User: The target is a DUF2267 domain-containing protein from Chryseolinea, and the binder is a minibinder.

Target sequence: MQNTSAQEEQAVKFFREIKNDLGANSTQKIVKLVRAVLSQLRKSLSHDQASLFIKKMPSIFQLLFVTNWRYEEKANTIEHLDELVESLYHQDKQSSGALFSSEVDALNSVIVVLRKLDKFFGIIGLNVLHYPLTQELKQAAVEDAA

Starting binder sequence: SEEEFLEDLREILYEVFGGNEELVEQYLKNPKPVVKSVFKTPLEQAEKFDAEGSKKMQKVLKKFLSN

Backbone model:
Amino acid sequence: MQNTSAQEEQAVKFFREIKNDLGANSTQKIVKLVRAVLSQLRKSLSHDQASLFIKKMPSIFQLLFVTNWRYEEKANTIEHLDELVESLYHQDKQSSGALFSSEVDALNSVIVVLRKLDKFFGIIGLNVLHYPLTQELKQAAVEDAA
Amino acid sequence: SEEEFLEDLREILYEVFGGNEELVEQYLKNPKPVVKSVFKTPLEQAEKFDAEGSKKMQKVLKKFLSN
């Protein structure tokens, strides 16, 4: 029996937790969801801010974060959670439409992913996300715990 | 189980590599060369399009290429 690296165990645990939290039955859907969220976050950060994310993530997440990155693309500032959700929902509708069944589902899915990214990698503590988004994410976590 | 774990890992990697099963197998055999190859393009873009504004990013990406 070959030992699996701790990074690979962490990745499987991360995706299993999101899959369970969302009641999903497709690991590929959850990976696509996480890639979409990371891609949208990447577009809202300067290149040097994005490097802080890369430093905190193990290789599988680094691959998700940097694959197909196009530097010439003008970054759009996303300051609020609803802006992030609306952008992801709209992008999904323009492609496969397979990630979200509704805007409410998109909101819930994005919150679950962001909270999990923070739980595993401390993304809020990096202080690279815009202030309204971090406050809204903290408020969403309180409401879920209630 | 270990079988379920490995199955999940392959599914994750399959999506990570955009359905390229050859890259999945290469990663499972030896992840470092595959990771290095993915980071070459972001580094080249960082240097080409925004060298001053991406200095911290370049340092991070160069560490992956040097390992």

Nobody has measured binding here; the structures and the effects we discuss are all computed by a structure prediction model. The first design changes leucine 13 to methionine. What does that do?

Model: Leu13 sits on the binder's first helix and rests against the target's Ile60. The design scores level with the template, so the template keeps its leucine. Met13 still packs against Ile60, and the likely reason for the tie is that one greasy side chain of similar size stands in for another. Around it, some contacts shift: the binder's Val16 loses its backbone hydrogen bond to the target's Arg35, while Tyr27 gives up a hydrogen bond to Ser59 and gains contact with Glu8.

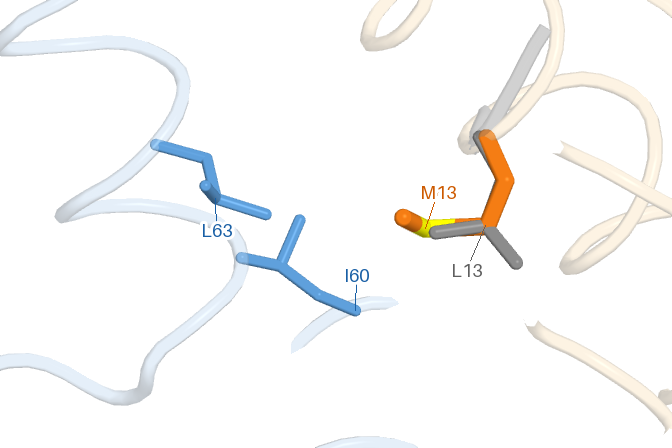
Leucine 13 to methionine, with the old side chain in gray, the new one in orange and the target's Ile60 and Leu63 in blue. Each close-up shows one of several predicted models, with close polar atoms joined by dashes; only those that persist from model to model count as bonds in the text.

User: Next, phenylalanine 5 to alanine. That removes a whole aromatic ring. Does it matter?

Model: Phe5 is near the start of the first helix, where its ring lies against the target's Glu8, Glu9 and Val12. Even so, the design ranks about equal to the template, which stays unchanged. Ala5 keeps only slight contact, with Val12 and Arg16. The ring's contacts therefore seem to add little to the predicted affinity, perhaps because two of its three partners are charged glutamates rather than greasy residues.

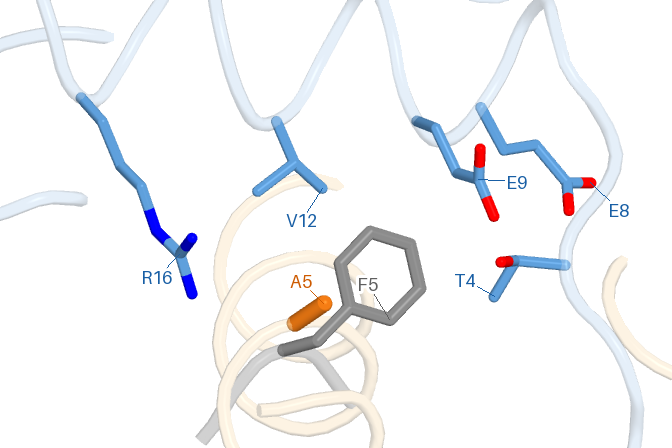
Phenylalanine 5 to alanine, shown with the target's Thr4, Glu8, Glu9, Val12 and Arg16.

User: What about valine 60 to tyrosine, on the last helix?

Model: Val60 packs against the target's Ser51, Ile54 and Lys55. The replacement is expected to leave affinity about where it was, and the template keeps valine. Tyr60 holds on to Ile54 and Lys55, loses Ser51, and forms a hydrogen bond to Gln62. A plausible reading is a fair trade: the larger, partly polar side chain gains one contact as it gives up another.

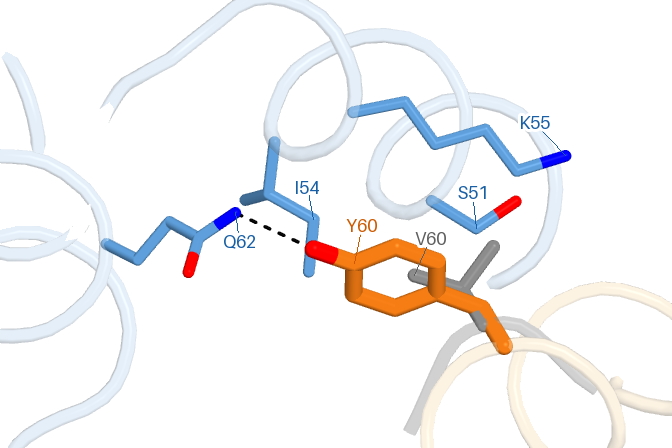
Valine 60 to tyrosine, shown with the target's Ser51, Ile54, Lys55 and Gln62.

User: Back to position 5: phenylalanine 5 to leucine. Is a greasy side chain without the ring any different?

Model: In the template, Phe5 still covers Glu8, Glu9 and Val12 of the target. With leucine there, the design is expected to bind about as well as the template, so phenylalanine stays. Leu5 touches Thr4, Glu9 and Val12, exchanging one neighbor for another. As with alanine, the prediction suggests that an aromatic ring isn't needed here.

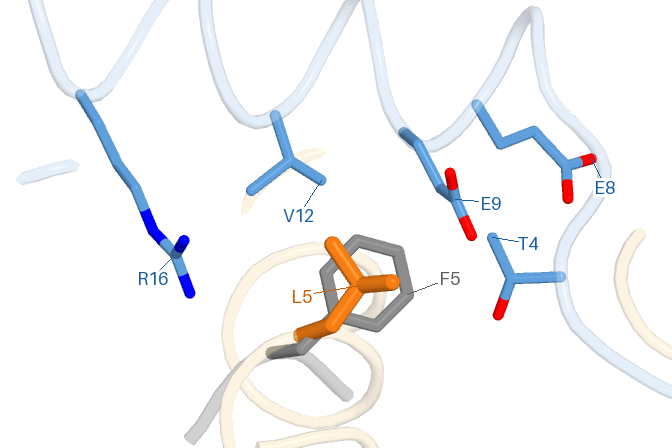
Phenylalanine 5 to leucine, shown with the target's Thr4, Glu8, Glu9, Val12 and Arg16.

User: Now glutamate 4 to glutamine, which removes a negative charge.

Model: Glu4, also near the start of the first helix, makes only marginal contact with the target's Arg16. Opposite charges could attract there, yet this design ranks level with the template, and glutamate 4 is kept. Gln4 sits just as loosely beside Arg16. The charge probably counts for little because the contact is so slight to begin with.

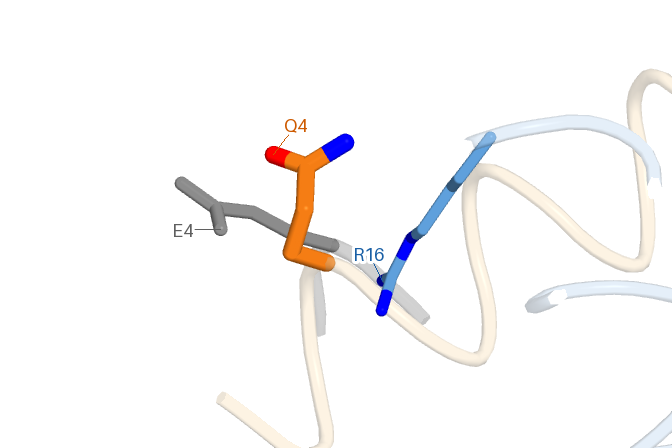
Glutamate 4 to glutamine, shown with the target's Arg16.

User: Methionine 57 to glutamine puts a polar side chain where a greasy one was. What does Met57 do first?

Model: Met57, on the last helix, packs against the target's His47, Ala50, Ser51, Ile54 and Trp69, and its own backbone hydrogen-bonds to Asp48. Replacing it is expected to give a much stronger binder, so Gln57 enters the template.

The new side chain touches fewer residues: it packs against Trp69 and hydrogen-bonds to that residue's backbone. Nearby, the binder's Lys56 gains a hydrogen bond to the backbone of Arg42, though Gln45 loses one to the backbone of Tyr71. The likely advantage is polarity, since glutamine's amide can hydrogen-bond to the exposed backbone of a target loop and methionine's side chain cannot.

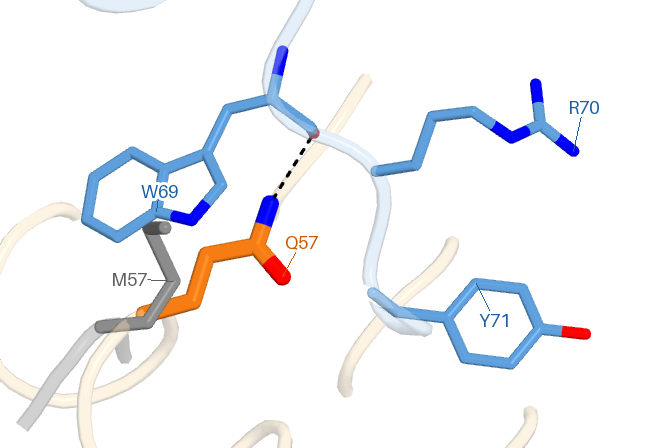
Methionine 57 to glutamine, with the old binder laid onto the new pose and the target's Trp69, Arg70 and Tyr71 drawn.

User: With Gln57 in the template, the next design changes alanine 46 to leucine. Does filling more space help?

Model: Ala46 is on the third helix and just grazes the target's Tyr71. The leucine design scores far below the template, and alanine stays. Leu46 does pack against Tyr71, so the local contact actually grows. Elsewhere, the binder's Lys56 loses its hydrogen bonds to the backbone of Arg42 and Leu45, and Tyr27 loses contact with Leu63. The added bulk may be what disturbs these neighbors, though the contacts alone don't prove it.

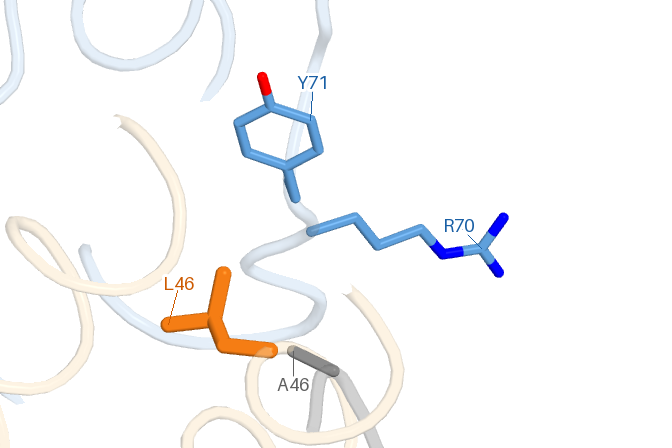
Alanine 46 to leucine, shown with the target's Arg70 and Tyr71.

User: Position 5 again, this time phenylalanine 5 to proline.

Model: Phe5 has the same partners as before: Glu8, Glu9 and Val12 of the target. This design ranks worse than the template, which keeps phenylalanine. Pro5 retains only a light touch on Val12, while the binder's Glu15 loses its hydrogen bond to Gln28 and Ile12 its contact with Val31.

Lost side-chain contact is a poor explanation, because alanine gave up nearly as much at no predicted cost. Proline's rigid ring, which restricts the helix backbone, is a more likely cause.

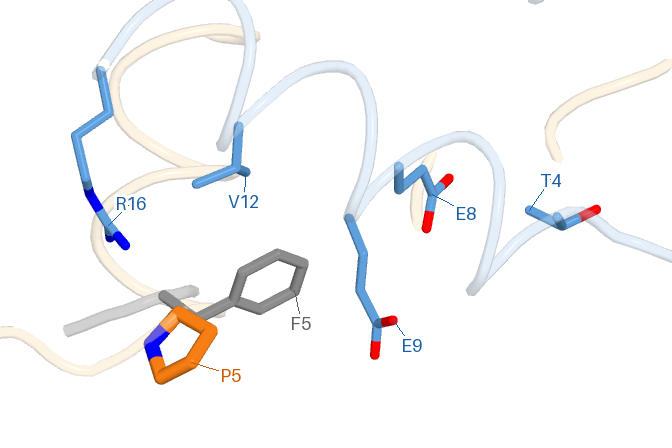
Phenylalanine 5 to proline, shown with the target's Thr4, Glu8, Glu9, Val12 and Arg16.

User: Then aspartate 8 to tyrosine. What is the aspartate doing?

Model: Asp8, on the first helix, forms a salt bridge with the target's Arg16. Replacing it is expected to reduce affinity, so the aspartate is retained. Tyr8 packs against Val12, Phe15, Arg16 and Thr27, which is more surface than before, but it has no negative charge to pair with Arg16. Losing that pairing is the probable reason. The binder's Glu15 also gives up its hydrogen bond to Gln28 here.

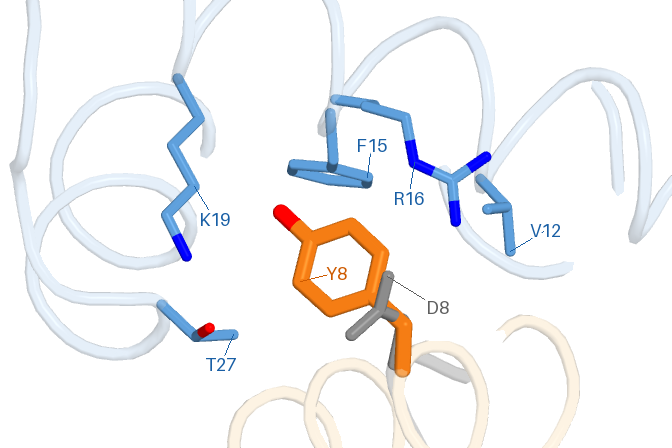
Aspartate 8 to tyrosine, shown with the target's Val12, Phe15, Arg16, Lys19 and Thr27.

User: Alanine 46 to isoleucine: does a differently shaped greasy residue suit this spot?

Model: Ala46 still only skims the target's Tyr71. The isoleucine design is predicted to be a much weaker binder than the template, and alanine remains. Like leucine, Ile46 packs against Tyr71, and again there are losses elsewhere: Lys56 loses its hydrogen bond to the backbone of Arg42, and Phe39 its contact with Ile54. Both larger side chains fare badly, which suggests that size is the problem at this position.

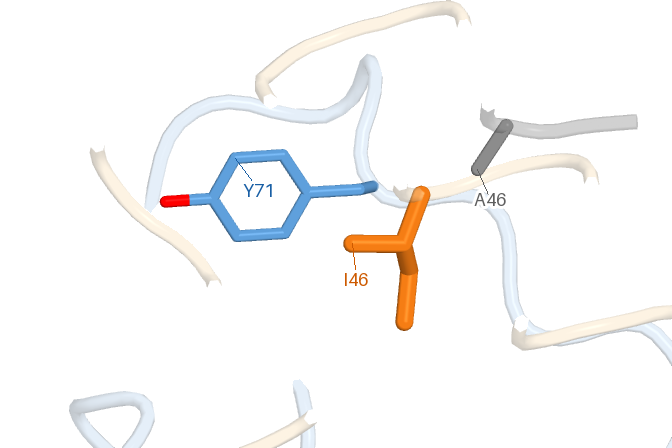
Alanine 46 to isoleucine, shown with the target's Tyr71.

User: Next is phenylalanine 39 to glutamate, still on the third helix.

Model: Phe39 packs against the target's Ile54, Gln62 and Val66. With glutamate there, the design falls far below the template in the ranking, so phenylalanine stays. Glu39 has no lasting contact with the target, and the whole binder shifts in the predicted pose. A negative charge is probably a poor substitute for an aromatic ring beside greasy residues such as Ile54 and Val66.

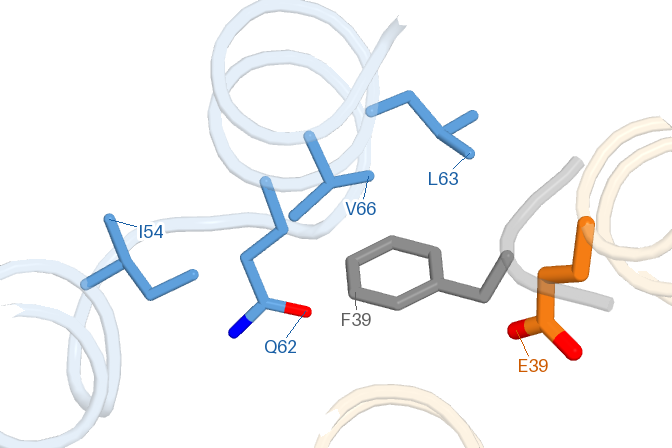
Phenylalanine 39 to glutamate, shown with the target's Ile54, Gln62, Leu63 and Val66.

User: And phenylalanine 64 to arginine, near the end of the last helix?

Model: Phe64 packs against Ile54 and Gln62 of the target. This replacement is expected to cut affinity sharply, and the template is left alone. Arg64 finds no stable partner on the target, and the binder's Lys56 loses its hydrogen bond to the backbone of Arg42. The likely reason is that a charged side chain can't replace the greasy contact that phenylalanine makes with Ile54.

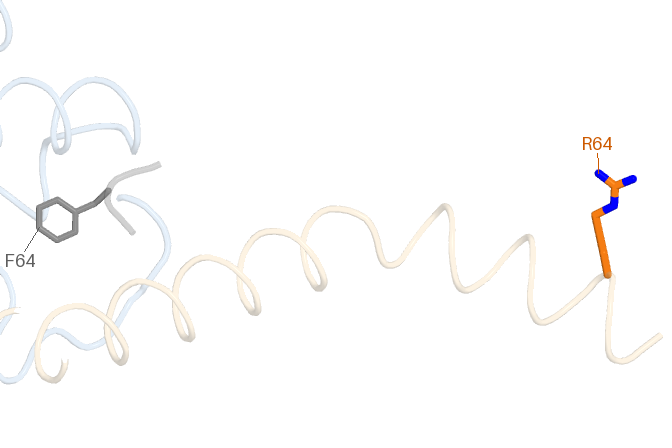
Phenylalanine 64 to arginine, with the old binder laid onto the new pose; no target residue is close enough to be drawn.

User: Glutamate 4 to phenylalanine brings a large ring to the start of the first helix. Any effect?

Model: Glu4 lies loosely beside the target's Arg16. The design ranks on a par with the template, so glutamate is kept. Phe4 comes no closer to Arg16 than glutamate does. Glutamine gave the same result, so this position seems too far out for charge or size to matter much.

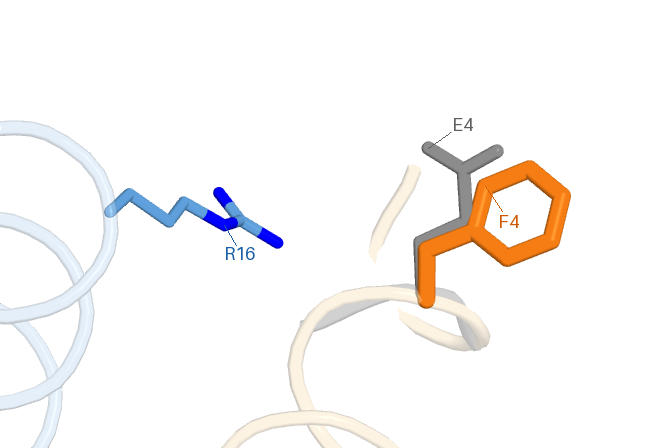
Glutamate 4 to phenylalanine, shown with the target's Arg16.

User: Now proline 42 to arginine, on the third helix.

Model: Pro42 makes only light contact with the target's Val66 and Trp69. The arginine design ranks better than the template, so Arg42 is carried forward alongside Gln57.

Arg42 hydrogen-bonds to the backbone of Val66, Thr67 and Trp69, and it packs against those three and Tyr71. The gain probably comes from a long, polar side chain that can reach and hydrogen-bond where proline's small ring cannot. The binder's Gln45 and Ala46 also settle against Tyr71.

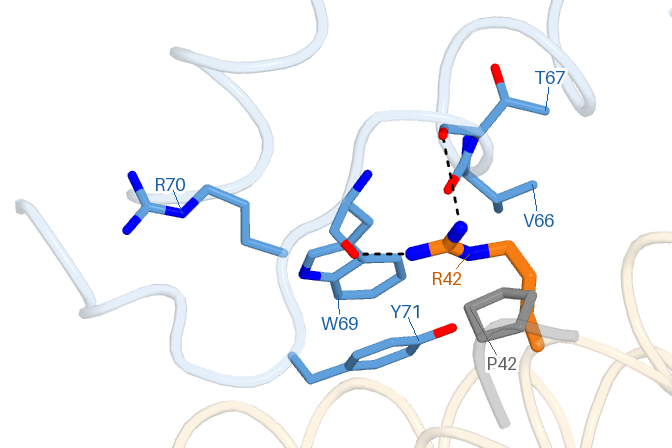
Proline 42 to arginine, shown with the target's Val66, Thr67, Trp69, Arg70 and Tyr71.

User: With both replacements in the template, what does glutamate 2 to alanine do?

Model: Glu2, at the very start of the first helix, has no lasting contact with the target. The design is expected to match the template in affinity, and glutamate stays. Ala2 makes no lasting contact either, so there is little at this position to gain or lose.

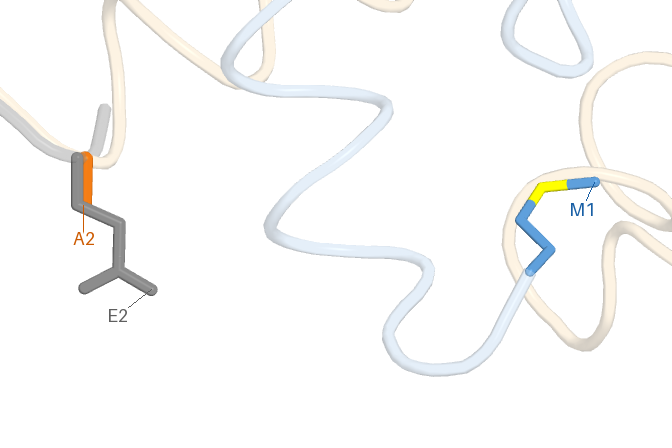
Glutamate 2 to alanine, shown with the target's Met1.

User: Phenylalanine 39 to tryptophan keeps an aromatic ring but makes it bigger. Is that an improvement?

Model: Phe39 is packed against the target's Ile54, Gln62 and Val66. The tryptophan design scores below the template, though not as far below as the glutamate one did, and phenylalanine is kept. Trp39 still covers Gln62 and Val66 but loses Ile54. The binder's Phe64 loses Ile54 as well, and Val35 loses Leu63. The larger ring system may simply be too big for this spot.

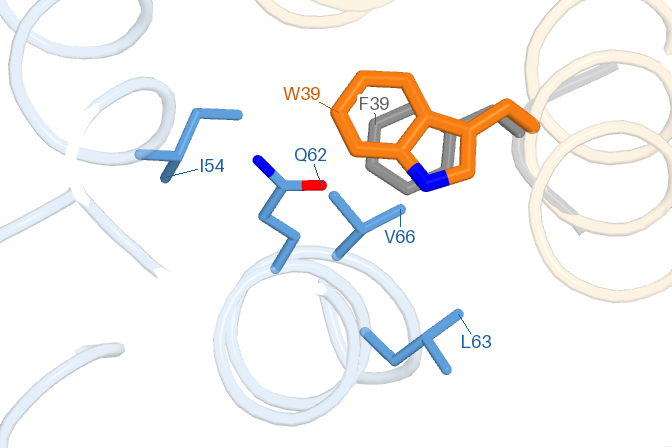
Phenylalanine 39 to tryptophan, shown with the target's Ile54, Gln62, Leu63 and Val66.

User: Phenylalanine 5 to histidine: does a smaller, more polar ring work there?

Model: Phe5 packs against Glu8, Glu9 and Val12 of the target. The histidine design shows no clear predicted change, so the template keeps phenylalanine. His5 retains Glu9 and Val12 but not Glu8. This fits the alanine and leucine results: the position appears to accept side chains of quite different size and polarity.

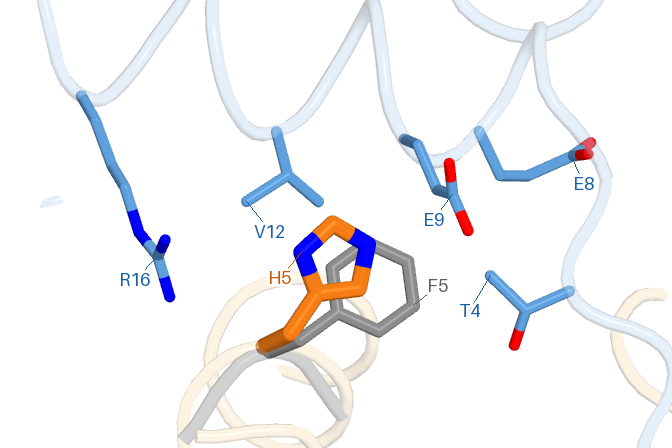
Phenylalanine 5 to histidine, shown with the target's Thr4, Glu8, Glu9, Val12 and Arg16.

User: And valine 16 to tryptophan, in the first helix?

Model: Val16 packs against the target's Leu63 and Leu64, and its backbone hydrogen-bonds to Arg35. The tryptophan design ranks far worse than the template, and valine stays. Trp16 touches Leu63 and Thr67, but the backbone hydrogen bond is gone. So are two others made by the binder: Glu11 to Thr27, and Glu15 to Gln28. Tryptophan's much greater size probably prevents the first helix from sitting as it did.

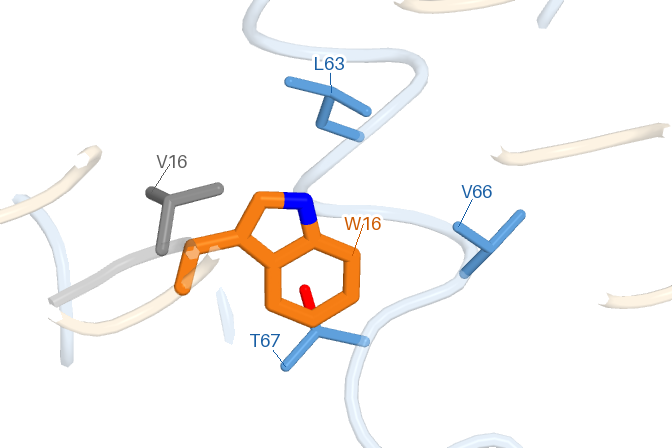
Valine 16 to tryptophan, with the old binder laid onto the new pose and the target's Leu63, Val66 and Thr67 drawn.

User: Which design comes out best overall?

Model: The one carrying Gln57 and Arg42. It is predicted to bind far better than the starting design, and the model is confident in its interface.

Best binder sequence: SEEEFLEDLREILYEVFGGNEELVEQYLKNPKPVVKSVFKTRLEQAEKFDAEGSKKQQKVLKKFLSN

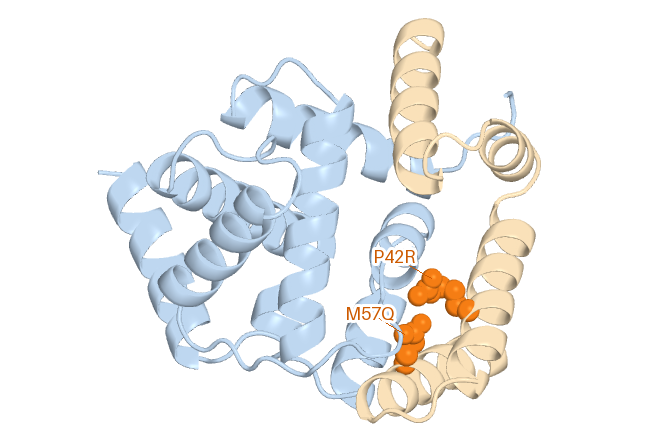
The whole complex, with the target in pale blue, the binder in pale orange and the side chains that differ from the start as orange spheres.

User: So what does this target want from a binder?

Model: The predictions favor a greasy core with polar side chains at one edge. In the core, Phe39 and Phe64 meet Ile54 and Gln62 of the target, and Phe39 also reaches Val66. A charge at either position is predicted to be very costly, and at 39 even the larger tryptophan does worse. Val16, against Leu63 and Leu64, is best kept modest in size, judging by the tryptophan result. Leu13 can become methionine without a clear change.

At the edge, the target's loop around Trp69 and Tyr71 offers backbone to hydrogen-bond with. Glutamine at 57 and arginine at 42 both do so, and each improved the prediction when introduced alone. Beside them, position 46 favors a small alanine: leucine and isoleucine gain contact with Tyr71 yet rank far worse.

On the first helix, a negative charge at position 8 suits Arg16. Position 5 tolerates alanine, leucine or histidine, but proline is best avoided. Positions 2 and 4 seem to matter little, and position 60 accepts valine or tyrosine, although tyrosine was tried only before Gln57 and Arg42 were in place.

The broader lesson is that more contact is not always better. Gln57 touches fewer residues than Met57 did and ranks far higher, while Tyr8 touches more than Asp8 and ranks lower. What the predictions reward is chemistry that matches the surface it meets.